# Minibinder mutations at the interface with AcpXL

The target was the acyl carrier protein AcpXL from Alphaproteobacteria.

Target sequence: MSSIQDRVIRIIAEQAVLEPSDVTLDSTLEDLGIDSLGLVESIFAIEEAFDISVPFNANEPSESDFDISSVRTIVAGIERLIAEQS

Starting binder sequence: SRPRMIYEAMFIVQVAFYKGKLDELRAEGYTNEEIREISSRLMRENYDELLEIALEIVAEMEANQ

A model of the two together, with the target as the first chain:
Amino acid sequence: MSSIQDRVIRIIAEQAVLEPSDVTLDSTLEDLGIDSLGLVESIFAIEEAFDISVPFNANEPSESDFDISSVRTIVAGIERLIAEQS
Amino acid sequence: SRPRMIYEAMFIVQVAFYKGKLDELRAEGYTNEEIREISSRLMRENYDELLEIALEIVAEMEANQ
């Protein structure tokens, strides 16, 4: 498991009040019981951990280029943003 | 399905709303606990407005099918 994947999974697990081993790449936020507030808090922790900014636009949410369908897509998005913003 | 699309769109809209409030309130010096309480309350108070945005997203998704 990559360092980025491991760190993202640990952050998500903490928000879901789960052990990291309970979170898989195929997990959805619904599967983990994470609501919108929980995801934003996880994103905040991720932004601080990796010194990046995850773009969401409240006025044009459909133009956000960040896929939250699963843990896998979230990790992929974070990895992309780290590469782009570093 | 349309109900699932609405659920997903509303989730995205709520995330964007929270993220926007987090950025604003952190810049003003609020603590994370204060931000959580304020944003949560505002989301409940703005439910209908957020839903209207979510339905616009669903309409765009349906038009692209």
């Amino acid at each position: 498991m990559s360092s980025i994947q491991d760190r993202v999974i640990r952050i998500i697990a903490e928000q879901a009040v789960l052990e990291p081993s309970d979170v898989t790449l195929d997990s959805t936020l619904e599967d983990l019981g994470i609501d919108s507030l929980g995801l934003v808090e996880s994103i905040f922790a991720i932004e601080e951990a990796f010194d990046i900014s995850v773009p969401f636009n409240a006025n044009e949410p459909s133009e956000s280029d960040f896929d939250i369908s699963s843990v896998r897509t979230i990790v992929a998005g974070i990895e992309r943003l780290i590469a782009e913003q570093s | 399905s349309r109900p699932r699309m609405i659920y997903e769109a509303m989730f995205i809209v709520q995330v964007a709303f929270y993220k926007g409030k987090l950025d604003e309130l952190r810049a003003e010096g609020y603590t994370n606990e204060e931000i959580r309480e304020i944003s949560s309350r505002l989301m409940r108070e703005n439910y209908d407005e957020l839903l209207e945005i979510a339905l616009e997203i669903v309409a765009e998704m349906e038009a692209n099918q």

All structures and outcomes here were computed by comparing predicted interfaces, and none was measured.

## The binder's C-terminal end and the surface around target Ser36

With E60D, the first trial, the binder was expected to bind about as tightly as the starting design. Binder Glu60 sat near the end of helix 2 without any consistent target contact, and the shorter Asp, which kept the negative charge, made none either. Glu60 was retained.

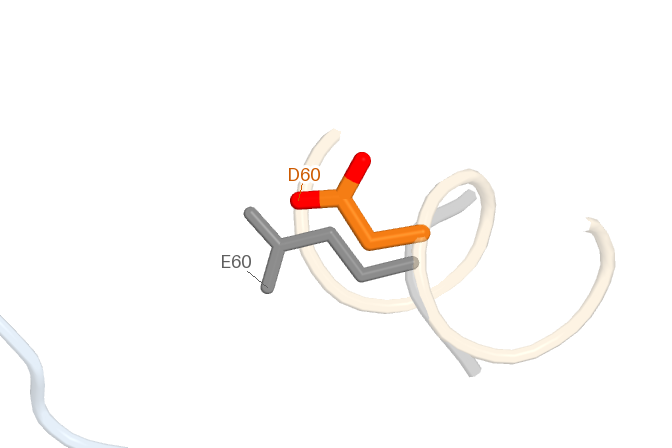
E60D, with the old binder overlaid on the new pose, the old side chain gray and the new one orange; target residues, blue in close-ups, are too distant to appear. Only one of the repeated predictions is pictured each time, with dashes for its possible hydrogen bonds; the text goes by what most predictions agree on, which may be fewer bonds.

Y18L was flagged for a large predicted gain in affinity. On binder helix 1, Tyr18 had rested against target Leu37 and Val40, while Leu reached both of these and Ser36. Its neighbors adjusted too: binder Lys19 gained contact with target Ile43 and a hydrogen bond to the Val54 backbone, and binder Ala16 moved from target Ala58 to Pro61. Binder Val15 and Asn32 lost target Val40 and Phe44, respectively. The smaller aliphatic side chain probably let the helix settle better against this hydrophobic surface. Leu18 was carried forward.

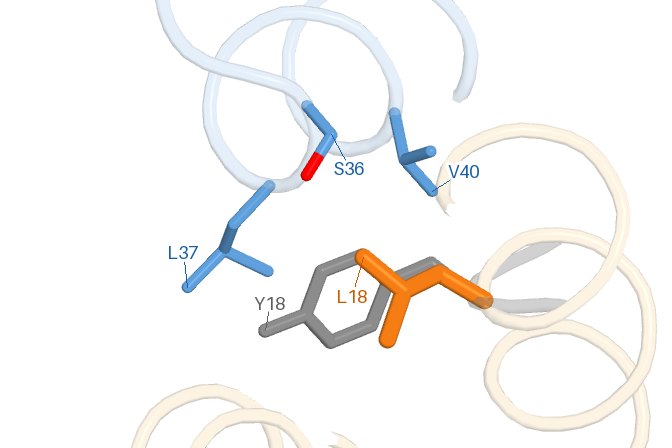
Y18L beside target Ser36, Leu37 and Val40.

For the Q14A variant, predicted binding strength shrank sharply relative to the best design so far. Gln14 on binder helix 1 had formed a hydrogen bond with target Ser36, which a methyl side chain cannot do. That bond may have helped position the helix, although the Ala variant could not be placed reliably on the target, so its contacts were unknown. Gln14 stayed.

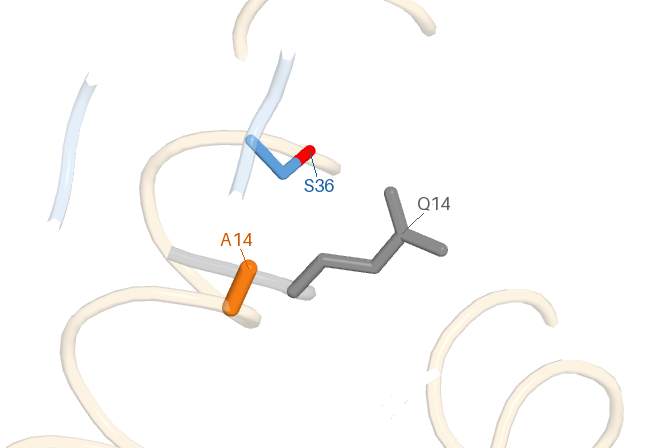
Q14A with target Ser36.

## Around target Phe44, Glu47 and Leu37

The likely effect of R26E was weaker predicted binding. Arg26 on binder helix 1 had lain against target Phe44 and formed a salt bridge with Glu47. Glu lost the bridge and only grazed the ring, and binder Ser39 also came away from target Leu37. Putting a negative charge beside an acidic patch was a plausible cause, and the mutation was dropped.

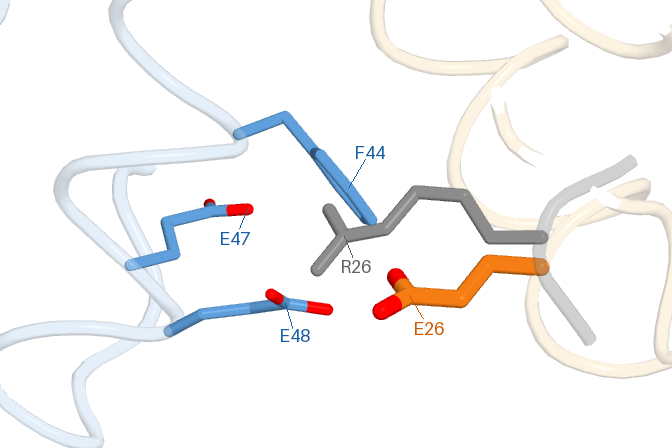
R26E near target Phe44, Glu47 and Glu48.

For D23H, the computed call was worse. Asp23 on binder helix 1 sat close to target Glu47, so removing its negative charge might have been expected to relieve repulsion. His made no lasting contact with the target, however, and the contacts did not explain the decline. Asp23 was kept.

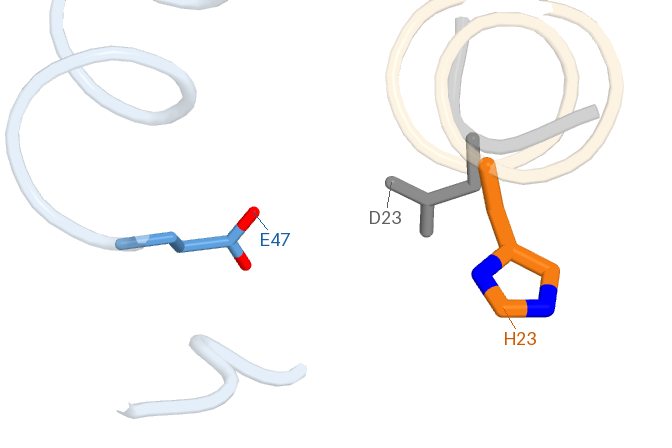
D23H with target Glu47.

The modelled effect of S40P on binding was roughly neutral. Ser40 on binder helix 2 had only brushed target Leu37, and Pro had no regular partner. Proline usually strains a helix because it lacks a backbone NH for hydrogen bonding, so this result was no assurance about folding stability. The binder kept Ser40.

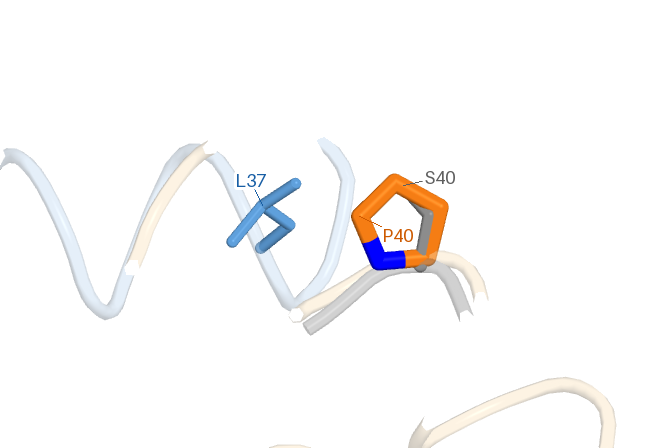
S40P with target Leu37.

With R26K, the binder was expected to hold on about as tightly as the best design so far. Lys made only glancing contact with target Phe44 and lacked Arg's salt bridge to target Glu47. Glu had given up the same interactions and fared worse, which suggested that charge mattered more at this position than any particular contact. Arg26 remained.

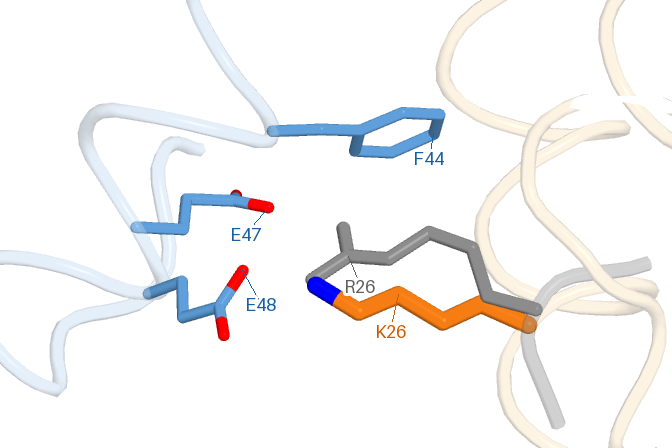
R26K near target Phe44, Glu47 and Glu48.

S39L drew a flag for a predicted affinity gain. Both Ser and Leu at this site on binder helix 2 touched target Leu37, but Leu offered more nonpolar surface and generally favors a helix more strongly. Along the same helix, binder Asn32 regained target Phe44, and binder Arg36 settled against target Glu41. A better hydrophobic match may therefore have improved the seating of helix 2. The mutation joined Y18L in the best design so far.

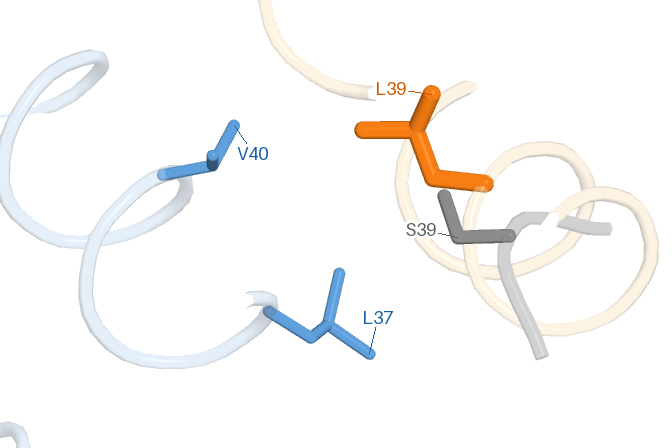
S39L beside target Leu37 and Val40.

## The central face of binder helix 1

For the K19E variant, modelled binding strength fell steeply. Binder Lys19 had stretched across target Ile43, Val54 and Phe56, making a salt bridge to Glu47 and a hydrogen bond to the Val54 backbone. Of those partners Glu kept only Phe56, while adding a hydrogen bond to the target's Ala58 backbone. Binder Val15 and Ala16 also lost target Leu39 and Pro61, respectively. The site appeared to suit a long hydrocarbon stem with a positive tip, and Lys19 was retained.

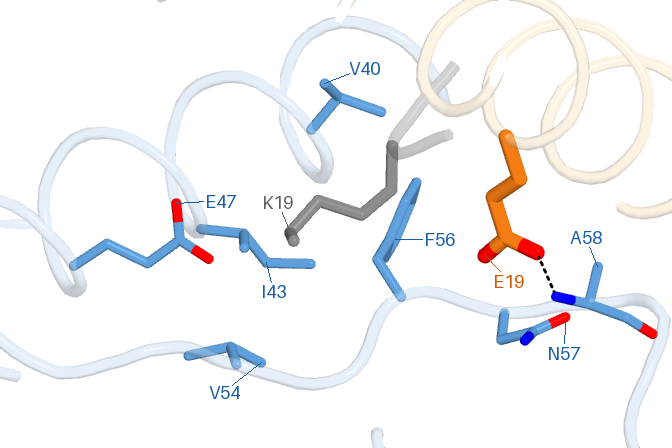
K19E among target residues including Ile43, Glu47, Val54, Phe56 and Ala58.

The predicted effect of F11H was much weaker binding. Binder Phe11 had nestled among target Leu29, Asp35, Ser36, Leu39 and Ile68. His stayed against Leu29, Asp35 and Ser36, and even formed a hydrogen bond with Ser36, but it no longer reached target Leu39 or Ile68. The new polar interaction apparently could not make up for the lost hydrophobic burial, and Phe11 stayed.

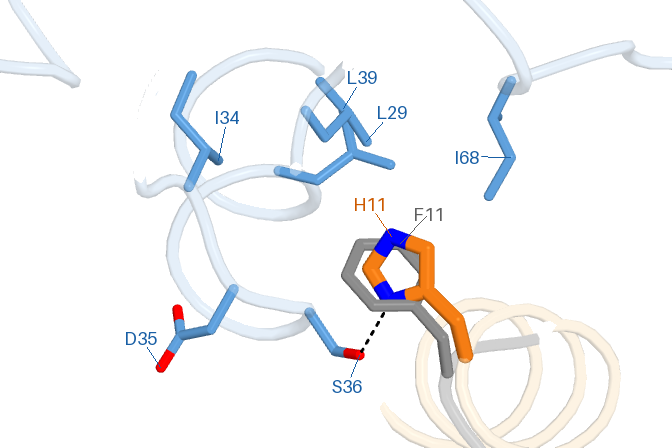
F11H among target Leu29, Ile34, Asp35, Ser36, Leu39 and Ile68.

For L18Y, the computed call was far worse. Restoring the starting Tyr left this binder position touching target Val40 but no longer Ser36 or Leu37. Binder Ala16 slid back from target Pro61 to Ala58, and binder Arg36 lost its close fit against target Glu41. The bulky ring again seemed to displace the helix, even with binder Leu39 present. Leu18 was kept.

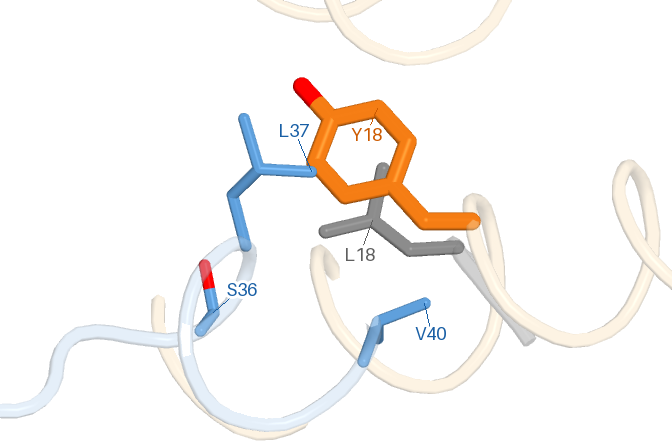
L18Y beside target Ser36, Leu37 and Val40.

## Contacts along both binder helices

The effect of I35V on predicted binding was about neutral. Ile35 on binder helix 2 had only skimmed target Phe44, and Val, one carbon smaller, made no persistent contact. There was probably little interaction to lose, and Ile35 remained.

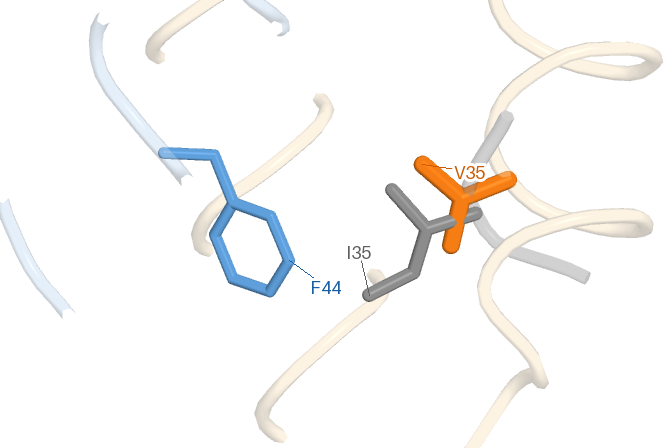
I35V with target Phe44.

With Q14Y, the binder was expected to bind less tightly. Tyr still leaned on target Ser36 but lacked the hydrogen bond that Gln had made. Nearby on helix 1, binder Val13 lost target Pro61 and binder Ala16 picked up target Ala58. Together with Q14A, this suggested that bulk could replace only part of what the polar amide supplied. The mutation was not carried forward.

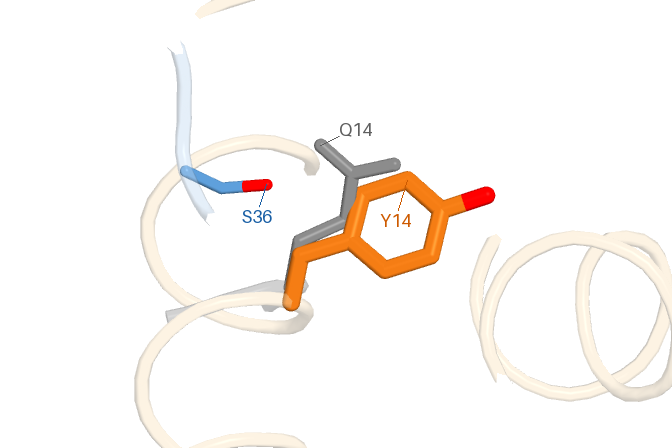
Q14Y with target Ser36.

A16V was flagged as making little difference to predicted affinity. Ala16 on binder helix 1 had touched target Pro61, whereas the larger Val met Ala58 in the adjoining target loop. Trading one small nonpolar contact for another seemed to come out even, so Ala16 stayed.

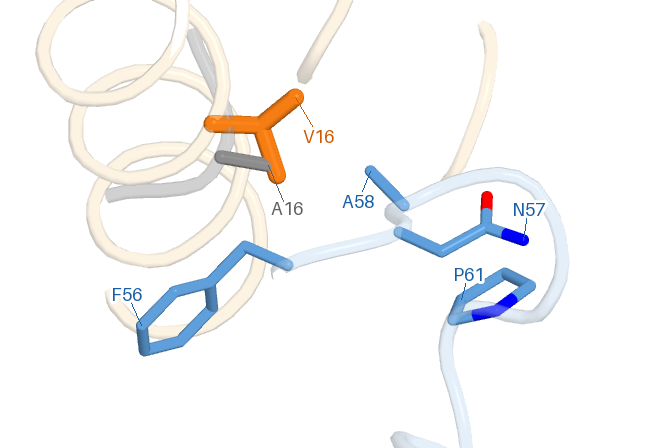
A16V near target Phe56, Asn57, Ala58 and Pro61.

For the F11I variant, computed binding strength dropped greatly. Within the target pocket that Phe had occupied, Ile reached only Ile68. Farther along helix 1, binder Leu18 lost target Leu37 and binder Lys19 lost target Ile43. Since both a polar ring and a branched aliphatic side chain had fared poorly, the pocket probably called for Phe's size and shape as well as its hydrophobicity. Phe11 was retained.

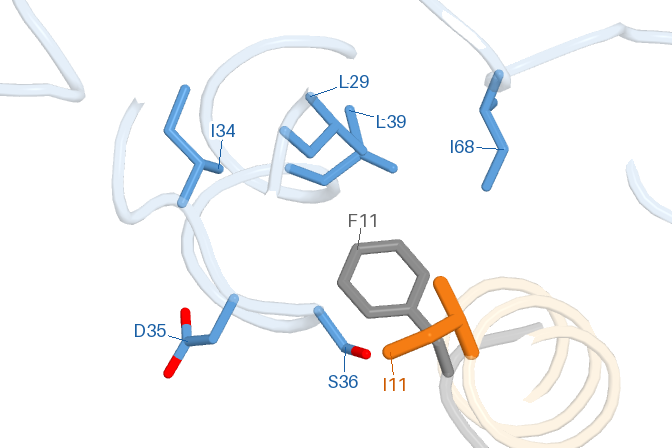
F11I among target Leu29, Ile34, Asp35, Ser36, Leu39 and Ile68.

## Binder helix 2 opposite target Glu41 and Phe44

The likely effect of R36A was that modelled binding became neither clearly stronger nor weaker. Binder Arg36 had lain against target Glu41 and formed a salt bridge with it, while Ala scarcely reached it. Salt bridges open to water often contribute little net energy, which may have been the case here. Arg36 stayed in the best design so far.

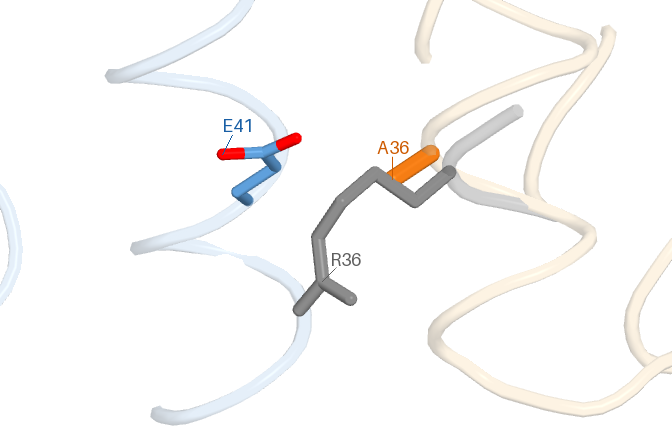
R36A with target Glu41.

For N32Y, the predicted call was no real difference. Binder Asn32 and its Tyr replacement both rested against target Phe44. Placing an aromatic ring next to another brought no evident benefit, and the mutation was left out.

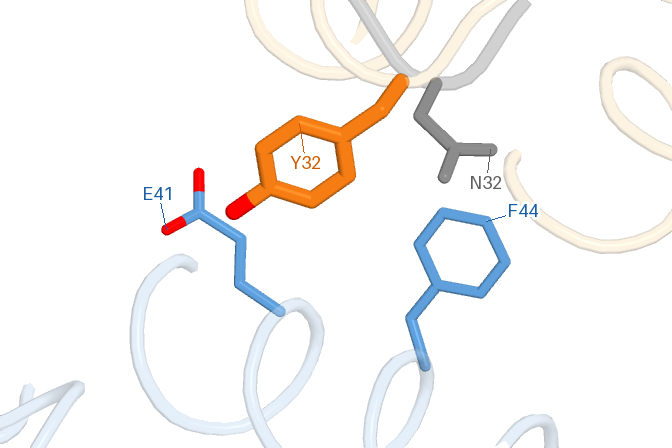
N32Y near target Glu41 and Phe44.

The computed effect of N32R on binding was favorable. Like Asn and Tyr, Arg at this binder position lay against target Phe44, so the contacts alone did not explain the gain. Only Arg was positively charged, which could have allowed a cation–π interaction with the ring or attraction to nearby acidic residues such as target Glu41. Arg32 was kept.

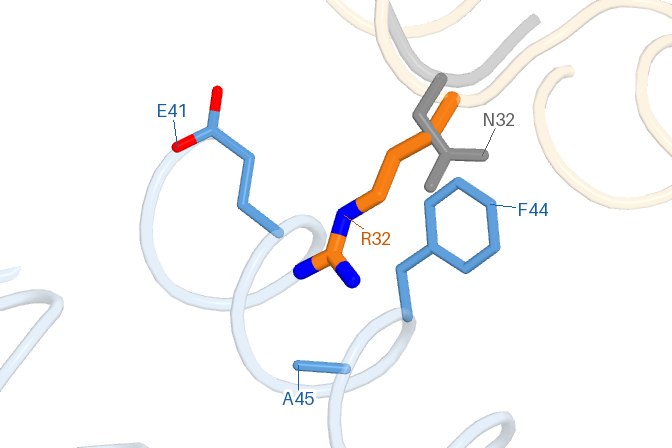
N32R near target Glu41, Phe44 and Ala45.

## The interface as a whole

The best design overall combined Y18L, S39L and N32R. It was predicted to bind far better than the starting design, and its interface was modelled with confidence.

Final binder sequence: SRPRMIYEAMFIVQVAFLKGKLDELRAEGYTREEIREILSRLMRENYDELLEIALEIVAEMEANQ

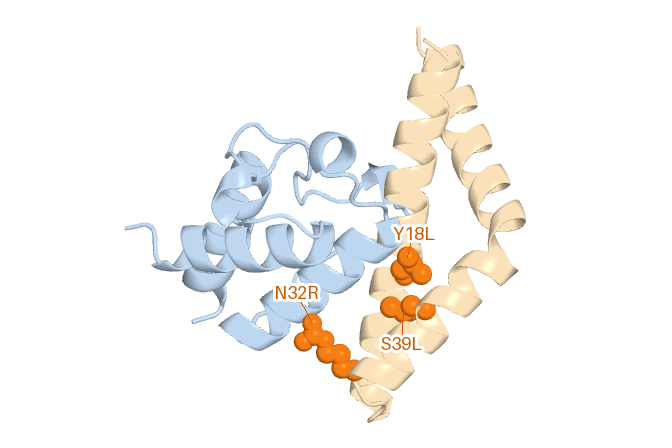
The whole final complex, with the target pale blue, the binder pale orange and the side chains from Y18L, N32R and S39L as orange spheres.

Against AcpXL, the predictions favored an interface carried by binder helix 1. Position 11 preferred a large nonpolar ring, Phe, in the pocket lined by target Leu29, Leu39 and Ile68. Position 14 preferred Gln, able to hydrogen bond with target Ser36, and position 18 preferred the aliphatic Leu against target Ser36, Leu37 and Val40. At position 19, the long, positive Lys served both target Glu47 and the Val54 backbone.

Around that core, the predictions favored a hydrophobic Leu at binder position 39 facing target Leu37, and positive side chains near target Phe44: Arg at binder position 32 and either Arg or Lys at 26. Binder positions 16, 35, 36, 40 and 60 each tolerated the one substitution tried. The binder changes to avoid, on these predictions, were Glu at 19 or 26, His or Ile at 11, Ala or Tyr at 14, Tyr at 18 and His at 23.